Engineer: A lysine stands out on one helix of our target, an NAD-binding protein from Acetobacteraceae, offering both a charged tip and a long hydrocarbon stem. The binder is a 77-residue helical minibinder.

The target sequence is: MEQDPVQANLAKLSLNFMIYSTIEQMAEVFALNEKAGTDPHKIFEIMTGSFYNAPVHKNYGKLMVDHEYDHPGAPVTLGLKDMEMFLKAGGEHAVPLPYASVVRDRLLSAISAGDAGRDFVVLLERARQDSGLK

The starting binder is: SNLTEEELDDLAMQAWMLLFHLDNSDDDDEREEIKEEMQDIIDILFDHVDYRRENGQGDARVDGLALFLEFMQYFLN

Computed backbone of the complex, before any changes:
Amino acid sequence: MEQDPVQANLAKLSLNFMIYSTIEQMAEVFALNEKAGTDPHKIFEIMTGSFYNAPVHKNYGKLMVDHEYDHPGAPVTLGLKDMEMFLKAGGEHAVPLPYASVVRDRLLSAISAGDAGRDFVVLLERARQDSGLK
Amino acid sequence: SNLTEEELDDLAMQAWMLLFHLDNSDDDDEREEIKEEMQDIIDILFDHVDYRRENGQGDARVDGLALFLEFMQYFLN
Repeated sequence: MEQDPVQANLAKLSLNFMIYSTIEQMAEVFALNEKAGTDPHKIFEIMTGSFYNAPVHKNYGKLMVDHEYDHPGAPVTLGLKDMEMFLKAGGEHAVPLPYASVVRDRLLSAISAGDAGRDFVVLLERARQDSGLK
Repeated sequence: SNLTEEELDDLAMQAWMLLFHLDNSDDDDEREEIKEEMQDIIDILFDHVDYRRENGQGDARVDGLALFLEFMQYFLN
């Protein structure tokens, strides 16, 4: 696909950003609906039974609603590393990345909360705790 | 090599996560193990692509999967 290492690596960072941003998006949806009184498993089934049925939704969404934060996966610290490189590339090309800045801050929040070694799906716990859920 | 949609999705995600870990590993033995696991999965998925094409089931989704696998193979080579 890519013939230039710089372009190939940027494409890889971009797909990873989409994964992290999708996880944060789902985290906010699950936390809001839980606080409003709906079981997040029900929300998960509705979304994956409709427009949000890609592997990232199904696999990560399931782990999130089951609170499987410690499965063998990808730690938050590596996600932060990716986001820093992605934002750096944005700066170098003068391409603003405001949504990536938000996602970076959510990953940084997880690190500050002591979840650095846990999977990206722990972002649900950040959203839950920010919202006063127990 | 006729895989269900769920099996395809799970394998593709597994290979992508291996690529992520490869990119963040400094240990030569670990890197080699990850590359072997990635290659095994990529081979399985290419076999599925070949199966679909040989059985008259080639379509845009099969072509998209093949492109994704070529993209992942690039980082392995």

How do they meet?

Analyst: The structures and outcomes are all computed, not measured, with each effect resting on how a structure prediction model rates the interface. That lysine is target K12. Binder W16 and L19 on helix 1 and F71 and F75 on helix 3 gather around it, while binder D23 pairs with its charge. Helix 1 also reaches target P55 and Y60 through M13, and target A74, L78 and F120 through F20.

Engineer: Take the start as our working design. What does the binder mutation W16S do?

Analyst: It is predicted to weaken binding greatly. The tryptophan lies against target K12, L15 and N16 and hydrogen-bonds to that asparagine. With serine, the model cannot place the binder with confidence, which suggests that the broad ring helps seat helix 1. The tryptophan stays.

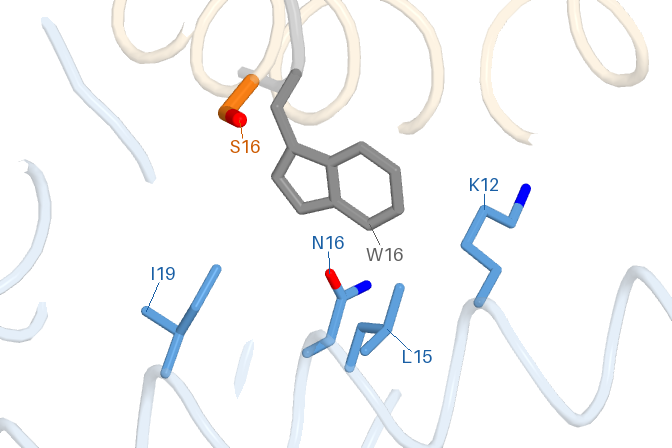
W16S is shown with the old side chain in gray, the new one in orange, and target K12, L15, N16 and I19 in blue. Throughout, dashed lines are the polar contacts of just the one model drawn; the text goes by what most predictions agree on, which may be fewer bonds.

Engineer: What about F46E, on helix 2?

Analyst: This mutant ranks far higher and becomes the working design. Neither side chain keeps a contact with the target, so the effect seems indirect, perhaps because glutamate suits this spot in the binder's fold better. Elsewhere, binder M13 gains target V56, binder M17 gains target Y60, and binder F20 gains target I19. Binder N24 and F71 let go of target L78 and E2, respectively.

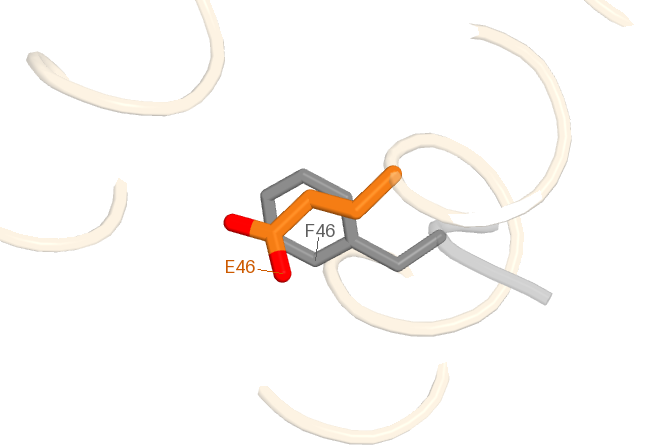
F46E is shown, with no target residue near enough to draw.

Engineer: How does F75Y fare, on helix 3?

Analyst: It is a predicted gain, and it is carried forward. The ring still rests on target A8 and K12, and the added hydroxyl hydrogen-bonds to the backbone of both, plausibly fixing it in place. Binder E70 also forms a hydrogen bond to target Q3, while binder F71 gains that glutamine and leaves target K12.

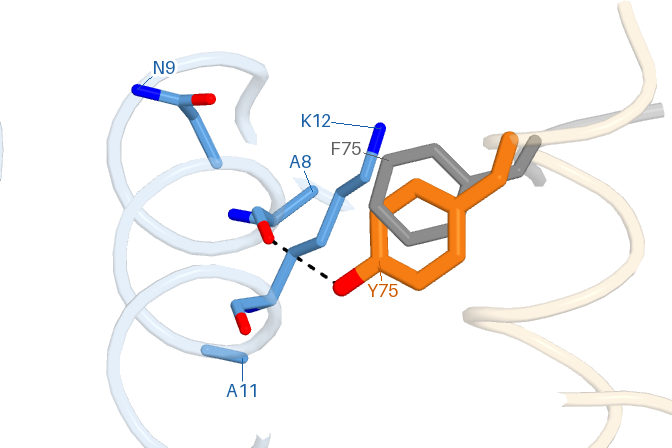
F75Y appears beside target A8, N9, A11 and K12.

Engineer: And L19Y, on helix 1?

Analyst: The modelled interaction gets much weaker, so leucine stays. Either residue touches target K12. The losses lie farther along the helix, where binder E6 and D10 give up salt bridges to target K58 and binder M13 leaves target V56. The bulkier ring may shift how helix 1 sits.

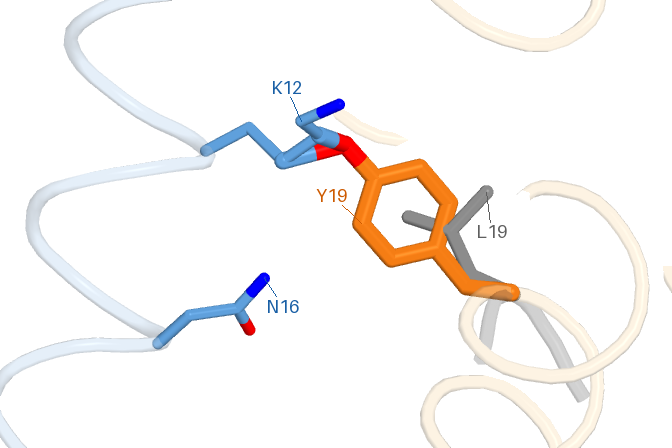
L19Y is drawn with target K12 and N16.

Engineer: What happens with F20I, one position along?

Analyst: That mutant is far less likely to bind, by the model, and is set aside. In the working design, phenylalanine reaches target N16, I19, Y20, A74 and F120. Isoleucine keeps only A74 and F120, so a shorter, branched side chain apparently cannot span this largely hydrophobic patch. Binder contacts with target Q3 go too, as does the one between binder M17 and target Y60, despite new ones at target M1 and G73.

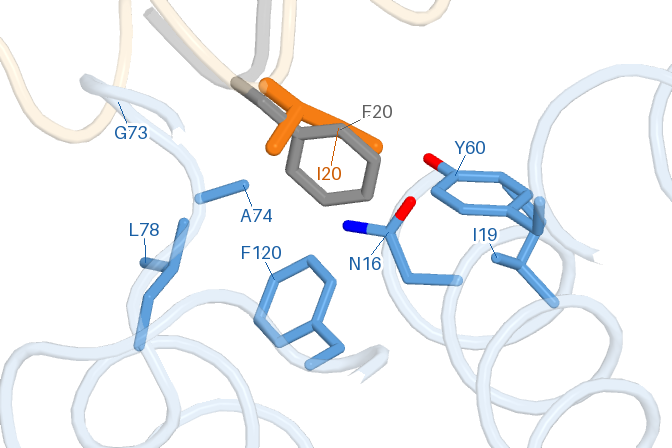
F20I is shown among target N16, I19, A74, L78 and F120.

Engineer: Suppose F71L, Y75F and L76V come together on helix 3.

Analyst: The combination ranks higher and is the new working design. Leucine at 71 keeps target A8 and A11 and trades target Q3 for M1. The restored phenylalanine at 75 loses the backbone hydrogen bonds but lies against target A8, N9 and K12. Position 76 has no lasting contact either way. The links from binder D10 to target K58 and from binder E70 to target Q3 disappear. Better nonpolar fit may outweigh those losses, but no single mutation can take the credit.

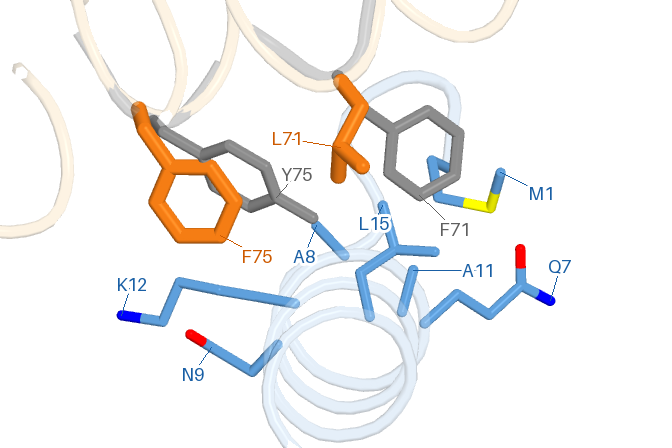
F71L and Y75F appear with target M1, A8, N9, A11 and K12.

Engineer: How about D10V and F20N on helix 1, along with F75Y?

Analyst: They bring a large predicted loss and are not kept. Binder D10 only grazes target P55 and K58, and valine holds no contact. Asparagine at 20 hydrogen-bonds to target N16 and keeps L78, but abandons I19, Y20, A74 and F120. Tyrosine at 75 bonds to the backbone of target A8 and loses N9. I suspect the missing ring at 20, given F20I, though this mutant cannot isolate it.

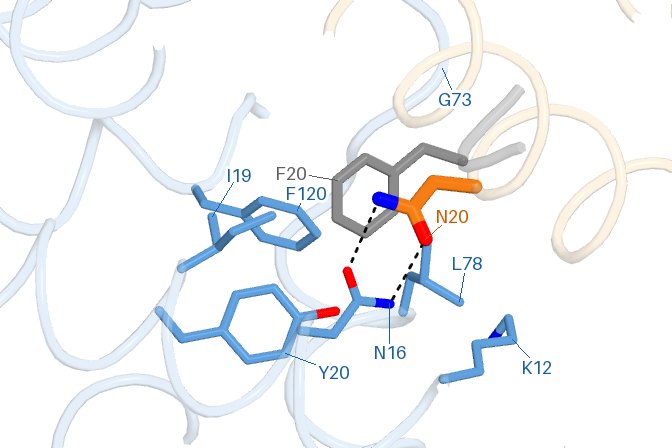
F20N is drawn with target N16, I19, Y20, L78 and F120.

Engineer: What does W16N do?

Analyst: It ranks far lower, leaving the working design unchanged. Tryptophan covers target K12 and L15 and hydrogen-bonds to target N16, whereas the new asparagine just brushes target N16 and I19. Binder E6 also loses target K58, and binder M13 loses target V56. A small amide probably lacks both the reach and the surface needed here.

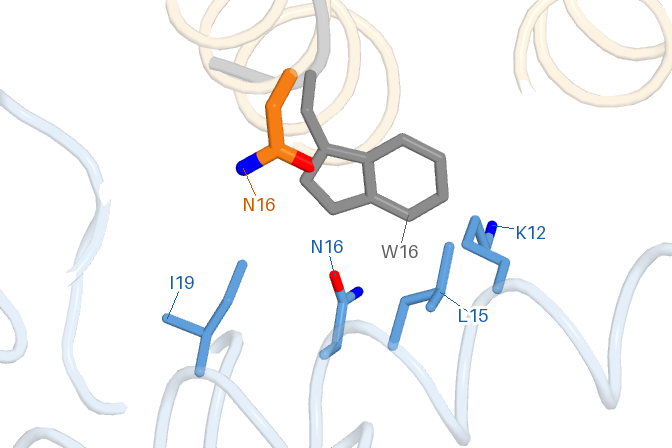
W16N is shown beside target K12, L15, N16 and I19.

Engineer: And W16Q, one carbon longer?

Analyst: It is predicted to weaken binding, though less severely, and is dropped. Glutamine keeps the hydrogen bond to target N16 and leans on target I19, which may soften the loss. It no longer covers target K12 and L15, however, and binder M13 slips from target V56 and Y60 toward N59. The hydrogen bond alone seems insufficient.

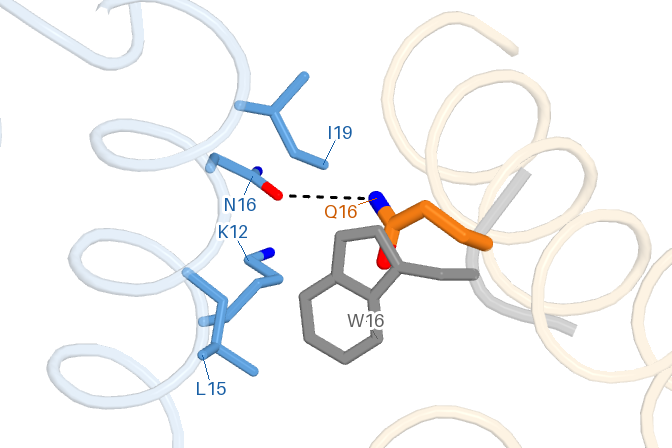
W16Q appears with target K12, L15, N16 and I19.

Engineer: What about Y74F, on helix 3?

Analyst: The ranking is about the same, so tyrosine stays. Both rings sit against target P5 and A8. Those nonpolar side chains offer no partner for a hydroxyl, which may be why removing it matters so little.

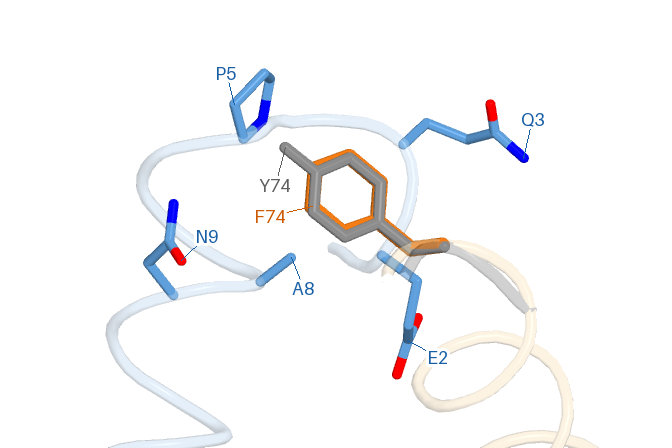
Y74F is drawn near target Q3, P5, A8 and N9.

Engineer: How does W16D come out?

Analyst: Modelled binding is much weaker, and the mutation is discarded. Aspartate loses the tryptophan's hold on target K12 and L15 and its hydrogen bond, only skimming target N16 and I19. An acid might be expected to pair with that lysine, but no such salt bridge appears. Target K58 switches from binder E6 to D9, suggesting that helix 1 shifts without the ring.

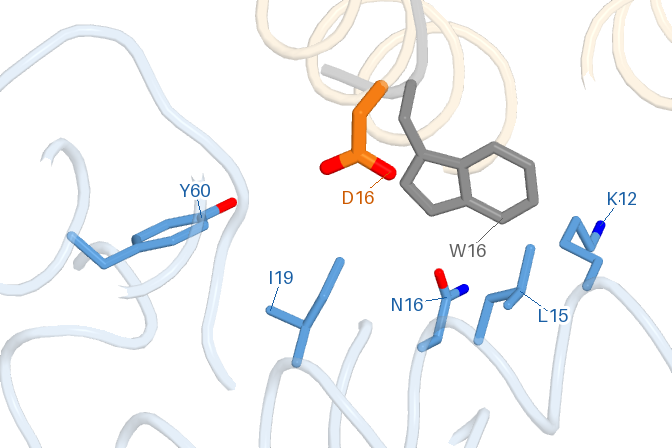
W16D is shown with target K12, L15, N16, I19 and Y60.

Engineer: What does L19Y do in the current working design?

Analyst: It ranks lower, so leucine is retained. Tyrosine again keeps the contact with target K12. This time binder F75 loses target N9, and binder D23 comes close to target D82, where like charges would repel. The details differ between the two backgrounds, but both fit the idea that a ring here disturbs the binder's seating.

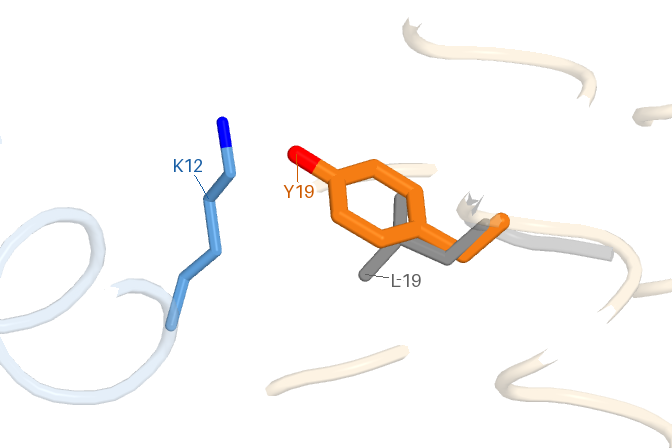
L19Y appears next to target K12.

Engineer: And I44K, on helix 2?

Analyst: Predicted binding is essentially unchanged, and the mutation is not adopted. Neither isoleucine nor lysine has a steady contact with the target. Placing a charge on helix 2 therefore does not automatically repeat the effect of F46E.

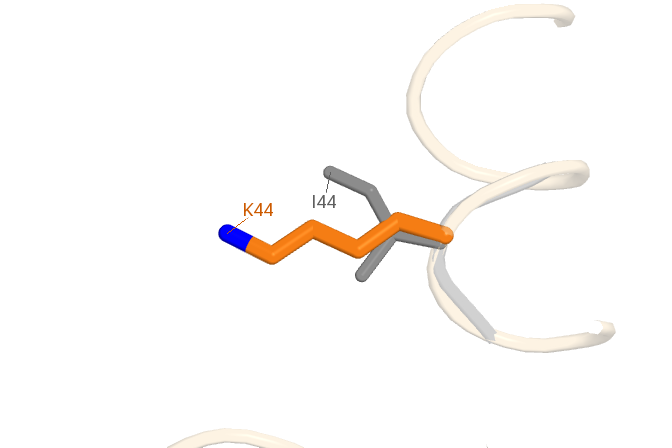
I44K is shown, with no target residue within drawing distance.

Engineer: What about N24Y, on helix 1?

Analyst: It ranks about level, and asparagine stays. Either side chain rests on P75 in a target loop, so the larger ring finds no extra partner. Binder D10 regains its salt bridge to target K58, without an evident benefit.

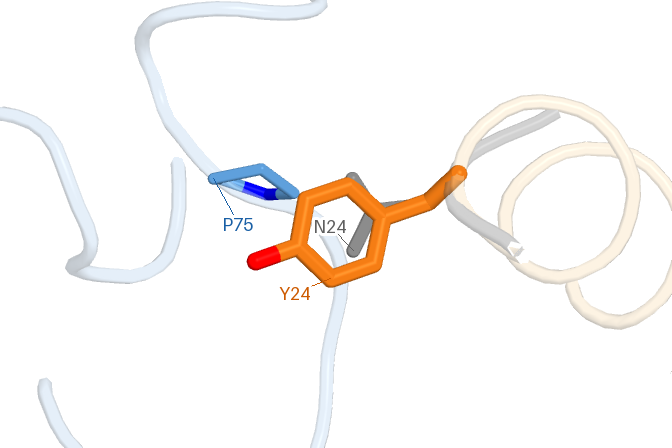
N24Y is drawn beside target P75.

Engineer: How does E70Q fare, on helix 3?

Analyst: The model sees neither gain nor loss, so glutamate remains. In this working design, position 70 has no persistent target contact as an acid or as an amide, so removing the charge presumably breaks nothing.

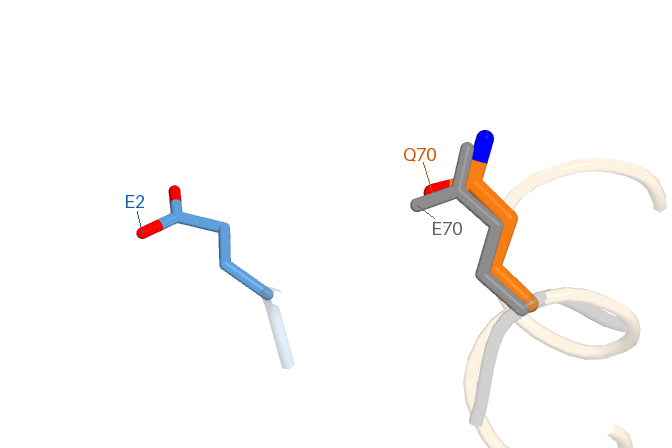
E70Q appears near target E2.

Engineer: What happens with M13Y, on helix 1?

Analyst: The mutant is about as likely to bind, by the model, and methionine is kept. Tyrosine preserves the contacts with target P55, V56 and Y60 and adds N59, while binder E70 and L71 pick up target E2. This patch seems to accept a flexible hydrophobic chain or a ring, and extra contacts need not raise the ranking.

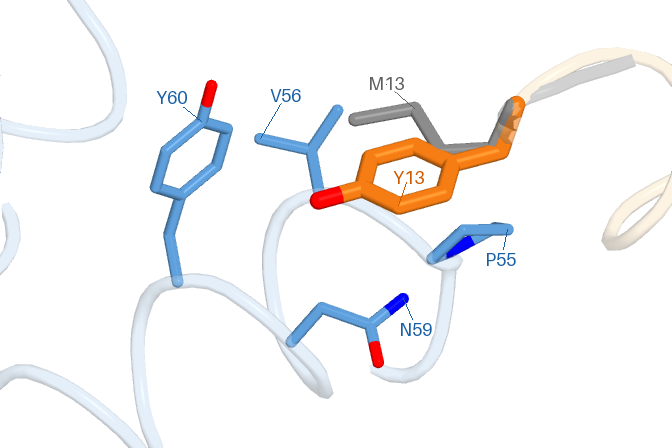
M13Y is shown against target P55, V56, N59 and Y60.

Engineer: And W16Y?

Analyst: The modelled interaction holds about steady, so the working design keeps tryptophan. Tyrosine lies against target L15, N16 and I19, preserves the hydrogen bond to N16 and adds one to the backbone of target K12, although binder E6 loses target K58. Alongside the other substitutions here, this suggests that the position needs a large aromatic surface, possibly helped by a hydrogen-bond donor.

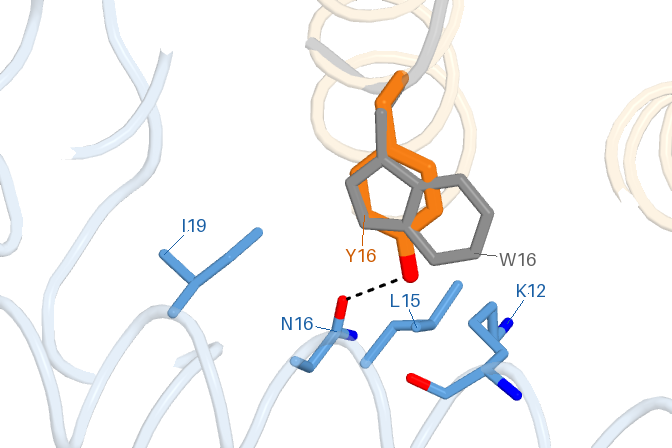
W16Y is drawn with target K12, L15, N16 and I19.

Engineer: What does F20W do?

Analyst: It gives a predicted loss, and phenylalanine stays. Tryptophan retains target I19, Y20, A74, L78 and F120, adds Y60 and hydrogen-bonds to target N16, so its own contacts do not explain the result. Binder M13 loses target V56, and binder D23 loses target L78. Perhaps the larger ring fits only at its neighbors' expense.

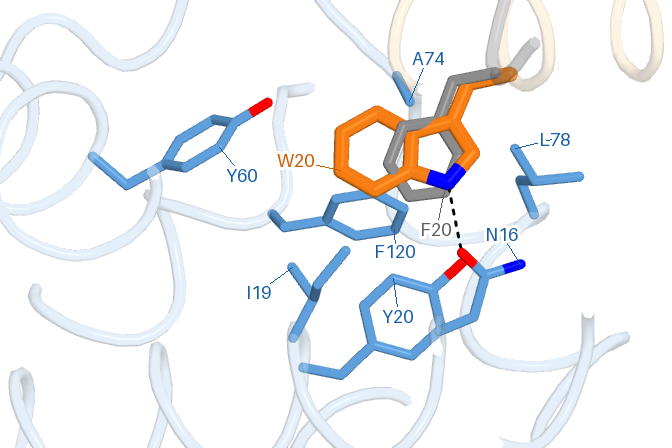
F20W appears among target N16, I19, Y20, Y60, A74, L78 and F120.

Engineer: How about W16E and H21Q on helix 1, with F75M on helix 3?

Analyst: Together they rank far lower, and none is carried forward. Glutamate at 16 touches only target I19, giving up K12, L15 and the hydrogen bond to N16. Glutamine at 21 loses the histidine's contact with target G73. Methionine at 75 keeps target A8 and K12 but not N9. Losing the aromatic residue at 16 is a likely contributor, though the effects cannot be separated.

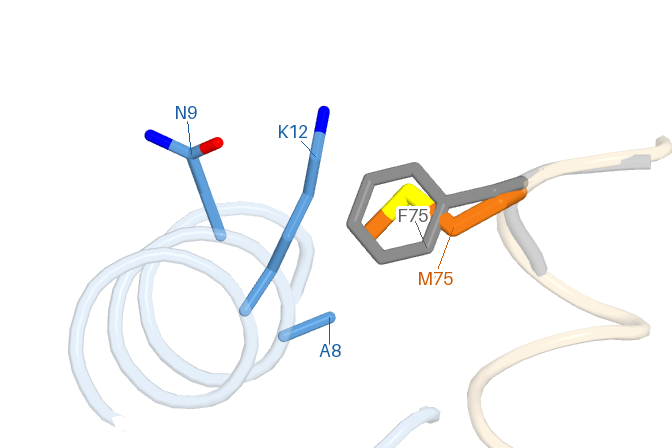
F75M is shown beside target A8, N9 and K12.

Engineer: Which design ranks highest overall?

Analyst: The working design carrying F46E, F71L and L76V, with position 75 back at phenylalanine. It ranks far above the start, and its interface is predicted with confidence.

Its sequence is: SNLTEEELDDLAMQAWMLLFHLDNSDDDDEREEIKEEMQDIIDILEDHVDYRRENGQGDARVDGLALFLELMQYFVN

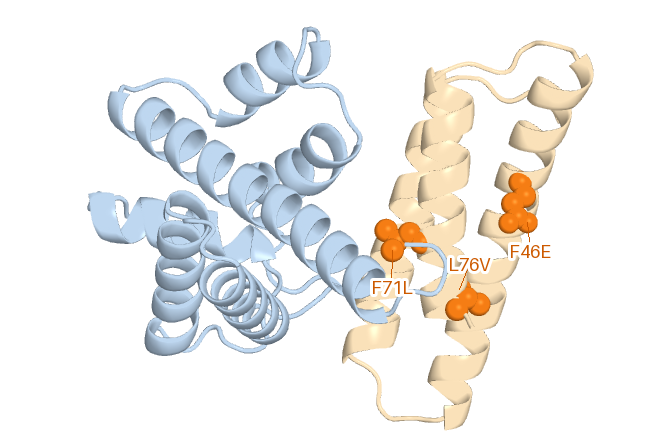
The whole final complex shows the target in pale blue and the binder in pale orange, with the side chains from F46E, F71L and L76V as orange spheres.

Engineer: So what does this target want from a binder?

Analyst: The predictions favor two aromatic anchors on helix 1. Binder position 16 takes tryptophan or tyrosine, lying by target K12 and L15 and hydrogen-bonding to target N16. Binder position 20 does best with phenylalanine, spanning target I19, Y20, A74, L78 and F120. Around them, leucine at 19 rests on target K12, and methionine or tyrosine at 13 covers target P55, V56 and Y60. Salt bridges from binder E6 to target K58 and binder D23 to target K12 are present, though no mutant tests them directly.

On helix 3, the favored design sets leucine at 71 and rings at 74 and 75 against the stretch around target A8. Away from the interface, glutamate is strongly preferred to phenylalanine at binder position 46. The predictions argue against small, amide or acidic side chains at binder position 16, isoleucine or tryptophan at 20, and tyrosine at 19.